Client: This site on a bacterial HicB family protein mixes acidic helical side chains with aromatic rings and an exposed strand edge. How can one nanobody meet all three?

Target: MLKYKGYSGYVIYDDEARIFHGEVAGLKAVITFQGTTVDEIEHAFKESIDDYLDWCKERGVDPEKAYSGRFSLRMPSDLYVKIAAQAAQNGMSINSYIVNKLNTL

Starting nanobody: QVQLVESGGGLVQVGGSLRLSCVVSGSVGSIKMIGWYRQAPGKRREMVADITSTDTIIYAGSVKGRFTISRDNAKKTSYLQMNNVKPEDTGVYYCRLYSDDVYWGQGTQVTVSS

Predicted structure:
Amino acid sequence: MLKYKGYSGYVIYDDEARIFHGEVAGLKAVITFQGTTVDEIEHAFKESIDDYLDWCKERGVDPEKAYSGRFSLRMPSDLYVKIAAQAAQNGMSINSYIVNKLNTL
Amino acid sequence: QVQLVESGGGLVQVGGSLRLSCVVSGSVGSIKMIGWYRQAPGKRREMVADITSTDTIIYAGSVKGRFTISRDNAKKTSYLQMNNVKPEDTGVYYCRLYSDDVYWGQGTQVTVSS
């Protein structure tokens, strides 16, 4: 995951076009960039963020912030009780226990 | 005198495709951005897609994966490929150019019918 000025970007290889395609993560707007080498794609990412910030300034809008990693989760009460019990058995908060389990994906 | 002329609008079925073109004529300075905006009845004009002089592309989230912007610098033309259109895509589509000033086209109507 590329990082610059508080934004993150991910890259995939397009074998038909034989280029790297990139997209800025965690925004409502979709910002894309591309390059043919590792150095090019890294530079294109930083340039796309600077372009986005200039684009916001020209249009008089505030830049979007990337995802904070905070969200609301609804679950069945049976599952909540089970998770709470497992977290307690492991000396963890419920949040830490859930995050630990998701990191095994 | 800078002029932006849009074409390619019309009636399209839900799920269908259209390609819009914007031809820039006249003496324009260095183009910094060229893009597409749209306005539905009773709504504010909203950005759909923009492309910068360094080929950064910005899309509204509402058109993610469905619309593609491109340009041909030799022809001074911007294109908006609209795929898998939805009723909410209905509106007047305007070409916008930012260079030494901001220029707008007169718009082309896109109507999505079910």

Consultant: Through some balance of charge pairing, nonpolar packing and backbone hydrogen bonds. All structures and binding effects here are computed, not measured. Numbering is sequential along each chain, not an antibody scheme, and every mutation is in the binder.

Client: Y59 in CDR2 packs against target V30 and shares a backbone hydrogen bond with it. Is Y59G a stronger or weaker binder than the starting design?

Consultant: Stronger, by prediction, so it becomes the working design. Glycine gives up the packing but keeps the bond, perhaps letting the two backbones settle together more easily.

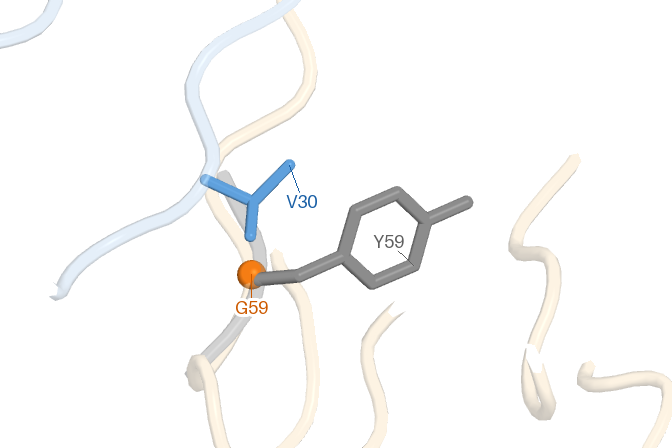
Y59G beside target V30, with the old side chain gray, the new one orange and the target's residues blue. The close-ups each come from a single predicted structure, whose polar contacts are dashed; the text follows the consensus of the predictions, so the two can differ.

Client: In CDR2, T56 touches target S48 and hydrogen-bonds to target D51, while I57 pairs its backbone with target T32. Is binding better after T56S with I57V, or not?

Consultant: Not. It's predicted to be worse. V57 still pairs, but S56 lets go of D51, the likelier cause. Threonine's methyl may help aim its hydroxyl.

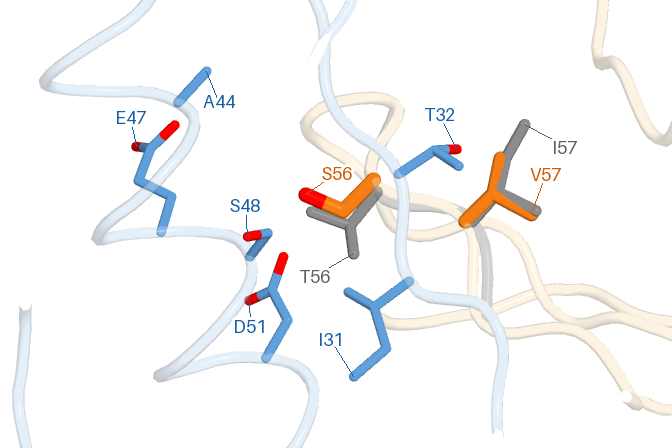
T56S and I57V near target T32, S48 and D51.

Client: V28 in CDR1 makes no steady contact, and Y98 in CDR3 rests on target E58. Would V28I with Y98R disrupt binding?

Consultant: No, predicted binding improves, and both join the working design. R98 keeps the E58 contact and adds a salt bridge to target D54. That suits an acidic helix, though I28, still out of contact, may also contribute.

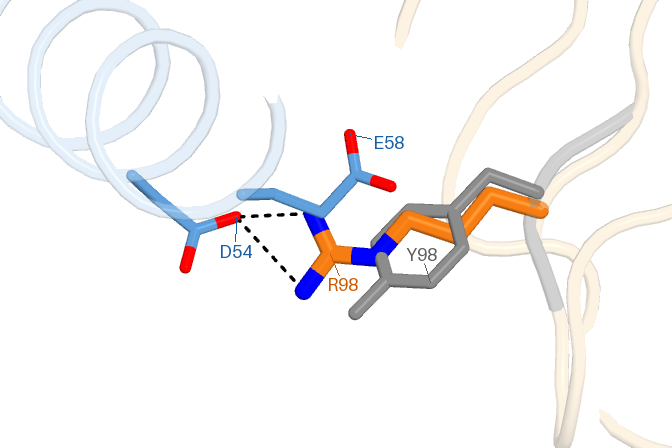
Y98R beside target D54 and E58.

Client: D50 in CDR2 hydrogen-bonds to target W55. R96 in CDR3 forms a salt bridge with target E58, near the positive target R59. Does binding get worse or better with D50E and R96F?

Consultant: Far worse, most likely. E50 pairs with R59 and F96 packs against it, while R98 switches from D54 to E58. Losing arginine's bridge at 96 may outweigh any relief from repulsion.

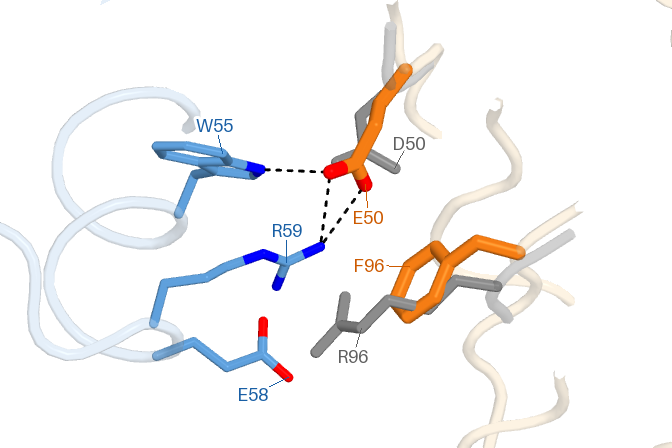
D50E and R96F near target W55, E58 and R59.

Client: R96 and R98 pair with target E58 and D54, respectively. What happens to binding with R96Q and R98Y?

Consultant: It likely goes down sharply. Q96 hydrogen-bonds to target R59 and Y98 to E58, but these neutral contacts seem poor substitutes for salt bridges.

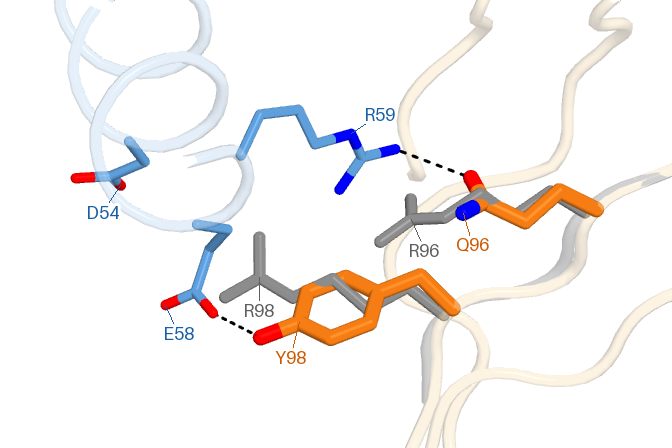
R96Q and R98Y near target D54, E58 and R59.

Client: G59 holds target V30 through its backbone alone. G59L: keep or toss?

Consultant: Toss; modelled binding worsens. Leucine keeps the bond and packs on V30, yet binder Y37 loses its packing on target R59. Bulk here may nudge the binder out of position.

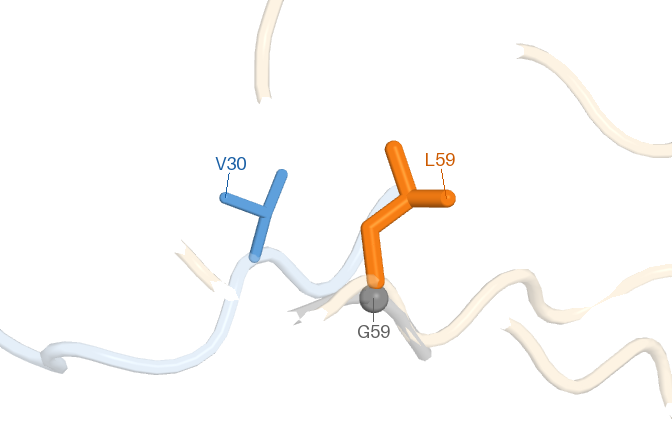
G59L beside target V30.

Client: D55 in CDR2 only grazes target T32. Is D55R stronger or weaker than the working design?

Consultant: Neither; it's predicted to be on par, and D55 stays. Arginine merely brushes target T32 and Q34, probably too peripheral for the charge reversal to matter.

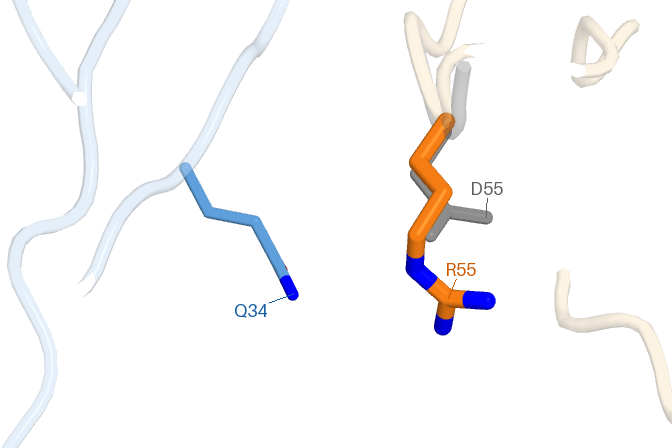
D55R near target Q34.

Client: T52 in CDR2 hydrogen-bonds to target D51, and V102 in CDR3 skims target E58. Is binding better after T52K with V102K?

Consultant: No, it's predicted to be far worse, with no reliable placement on the target. Lysine may be too long for threonine's spot despite its attractive charge, though either mutation could be responsible.

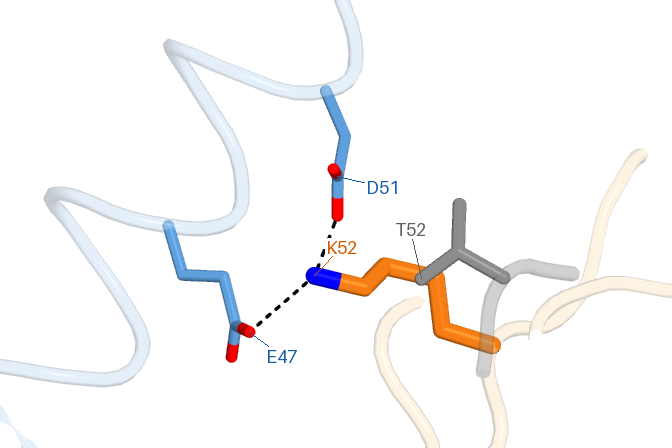
T52K near target E47 and D51.

Client: Would G59Y, restoring tyrosine at the backbone link to target V30, disrupt binding?

Consultant: Yes, severely, in the prediction. The bond survives and the ring packs on V30 again, so contacts alone don't explain it. As with leucine, the position seems to prefer no side chain.

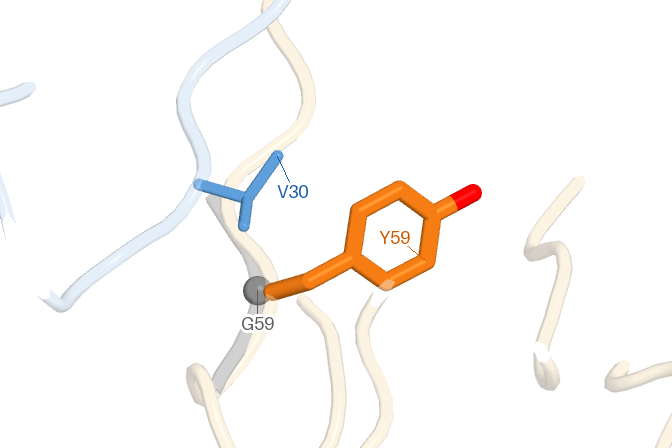
G59Y beside target V30.

Client: T54 in CDR2 touches target E47 and hydrogen-bonds to target D51; R98 bridges to target D54. Does binding get worse or better with T54N and R98Y?

Consultant: Most likely neither, so the working design stands. N54 keeps those contacts and adds packing on D51, while Y98 loses the bridge. Either the effects cancel or that bridge matters little.

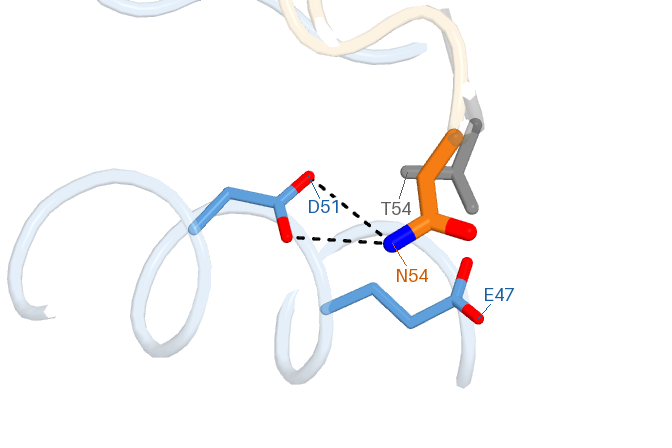
T54N beside target E47 and D51.

Client: D50 hydrogen-bonds to target W55, and I58 in CDR2 nestles against target Y52 and W55. What happens with D50Q and I58M?

Consultant: Binding likely goes down. Q50 loses the bond, while M58 keeps both rings and reaches target D51. Aspartate may accept tryptophan's NH better, or flexible methionine may fit less snugly.

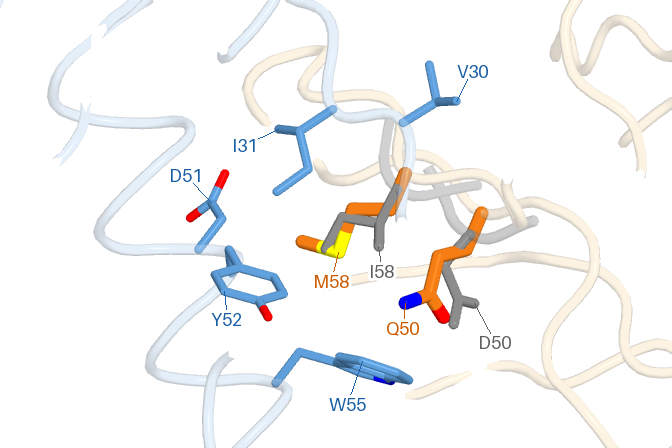
D50Q and I58M near target D51, Y52 and W55.

Client: T56 sits against target S48 and D51, and I58 against the target's aromatic pair. T56Y with I58W: keep or toss?

Consultant: Toss; predicted binding collapses, and no dependable complex emerges. Two big rings probably overfill this closely packed region.

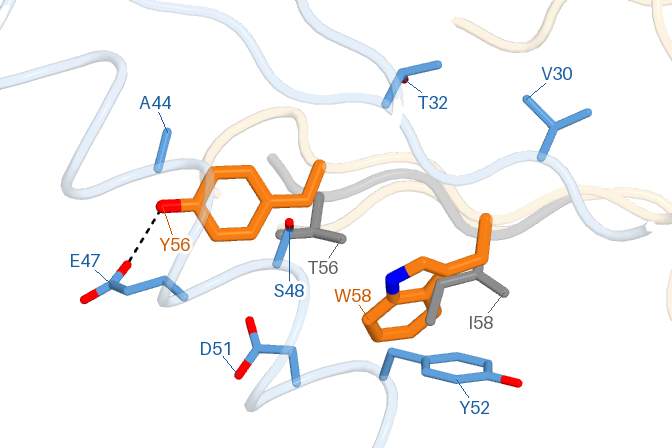
T56Y and I58W near target S48, D51 and Y52.

Client: T54 contacts target E47 and D51, and I57 pairs with target T32. Is T54S with I57V stronger or weaker?

Consultant: Stronger, as modelled, and both enter the working design. S54 loses the D51 hydrogen bond, V57 keeps its pairing, and R96 gains packing on target R59. The contacts don't clearly explain the gain, but it casts more suspicion on T56S in the earlier pair.

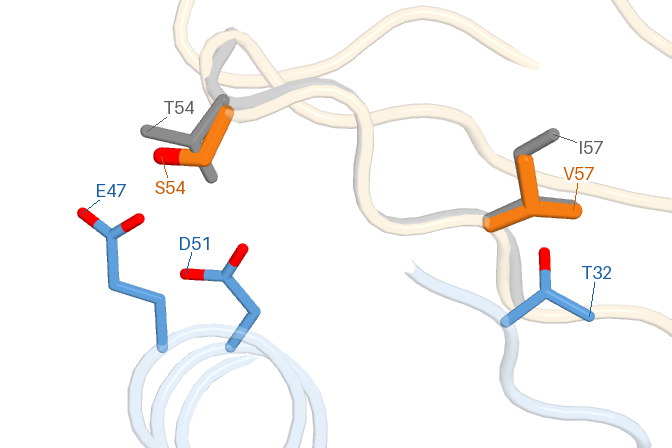
T54S and I57V near target T32, E47 and D51.

Client: G59 pairs with target V30, and R98 with target D54. Is binding better after G59Y with R98K?

Consultant: No, it's expected to be far worse. Y59 packs on V30, while K98 loses the bridge and hardly reaches target E58. G59Y alone was already costly, so lysine's share is unclear.

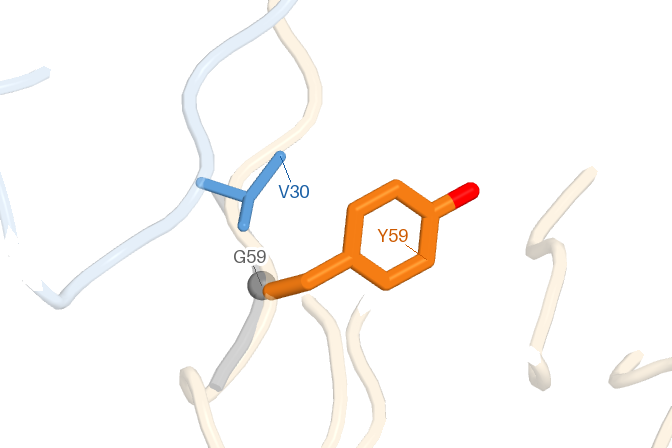
G59Y beside target V30.

Client: S54 lightly touches target E47 and D51, and I58 packs on target Y52 and W55. Would S54Y with I58Y disrupt binding?

Consultant: Yes, predicted binding falls steeply and the binder's position becomes uncertain. An aromatic at 58 may again crowd the site, though Y54 could too.

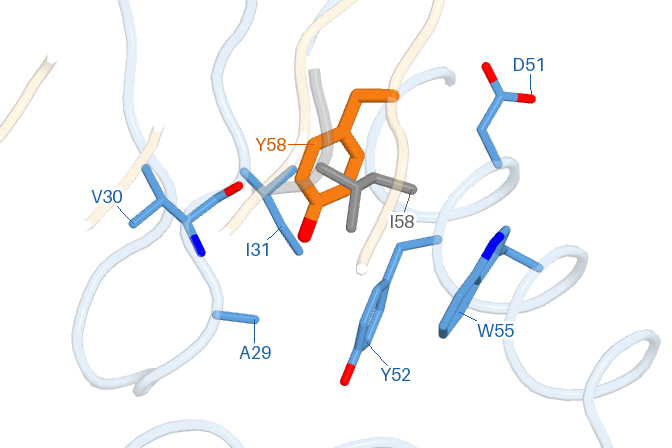
I58Y near target I31, Y52 and W55.

Client: T52 hydrogen-bonds to target D51, and V57 pairs with target T32. Does binding get worse or better with T52V and V57I?

Consultant: Much worse, most likely. I57 keeps the pairing and served in earlier working designs. V52 matches threonine's shape but cannot hydrogen-bond to D51, so I suspect the missing hydroxyl. R98 also trades target D54 for E58.

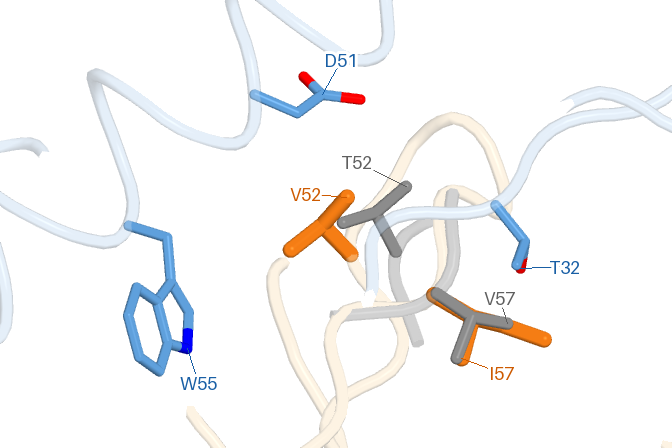
T52V and V57I near target T32, D51 and W55.

Client: T56 hydrogen-bonds to target D51, and R96 bridges to target E58. What happens with T56L and R96K?

Consultant: Binding likely drops a long way. The binder shifts, putting L56 by target D14 and K96 by target Q34, and T52 loses D51. Altering two polar anchors together probably dislodges it.

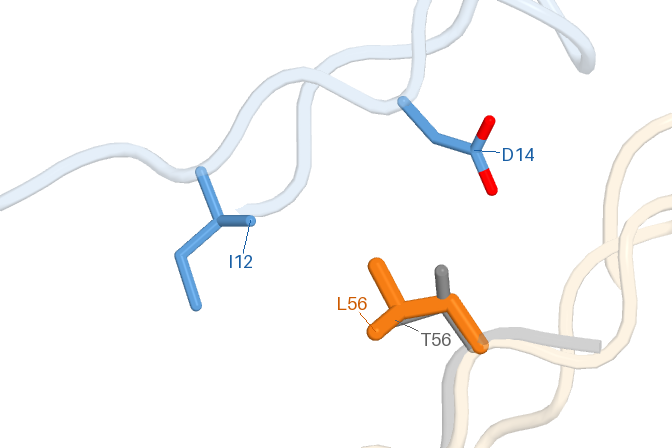
T56L near target I12 and D14, with the old binder laid onto the new pose.

Client: I58 lies against target Y52 and W55. I58A: keep or toss?

Consultant: Toss; computed binding is far worse, with no convincing docked arrangement. This lone mutation shows the side chain matters, presumably because alanine leaves a nonpolar hollow unfilled.

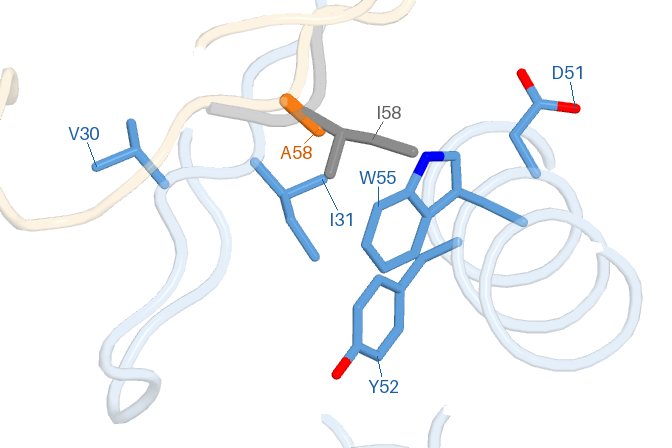
I58A near target Y52 and W55, with the variant laid onto the earlier design's pose.

Client: V57 meets target T32 backbone to backbone. Is V57L stronger or weaker?

Consultant: Weaker, by prediction. The pairing persists, but I58 loses target Y52. Valine and isoleucine branch next to the backbone, which may support the strand shape better than leucine does.

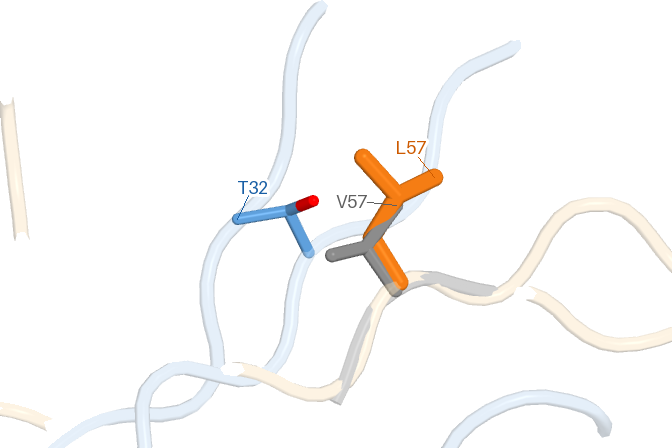
V57L beside target T32.

Client: Which design comes out best overall?

Consultant: The one carrying V28I, T54S, I57V, Y59G and Y98R. It is predicted to bind far better than the start, with a confidently modelled interface.

Final nanobody: QVQLVESGGGLVQVGGSLRLSCVVSGSIGSIKMIGWYRQAPGKRREMVADITSSDTVIGAGSVKGRFTISRDNAKKTSYLQMNNVKPEDTGVYYCRLRSDDVYWGQGTQVTVSS

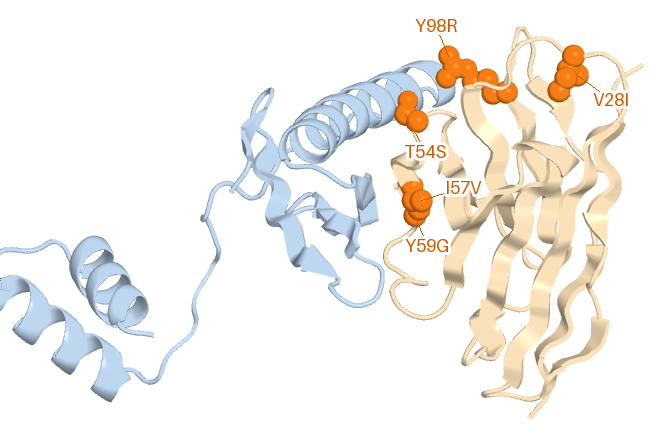
The final complex, target pale blue and binder pale orange, with side chains that differ from the start as orange spheres.

Client: So what does this target want?

Consultant: The predictions favor CDR2 pairing its backbone with target V30 and T32, using glycine at binder 59 and valine or isoleucine at 57. I58 supplies a medium-sized nonpolar side chain against target Y52 and W55, with binder M33, M47 and D50 also surrounding that tryptophan.

They favor threonine hydroxyls at binder 52 and 56 for target D51, and arginine at 96 for target E58, although those positions only ever change alongside others. R98 suits target D54 but looks less essential, and binder 54 and 55 seem more forgiving. Avoid bulk at 59, alanine or aromatics at 58, leucine at 57, and giving up the polar anchors on the acidic helix.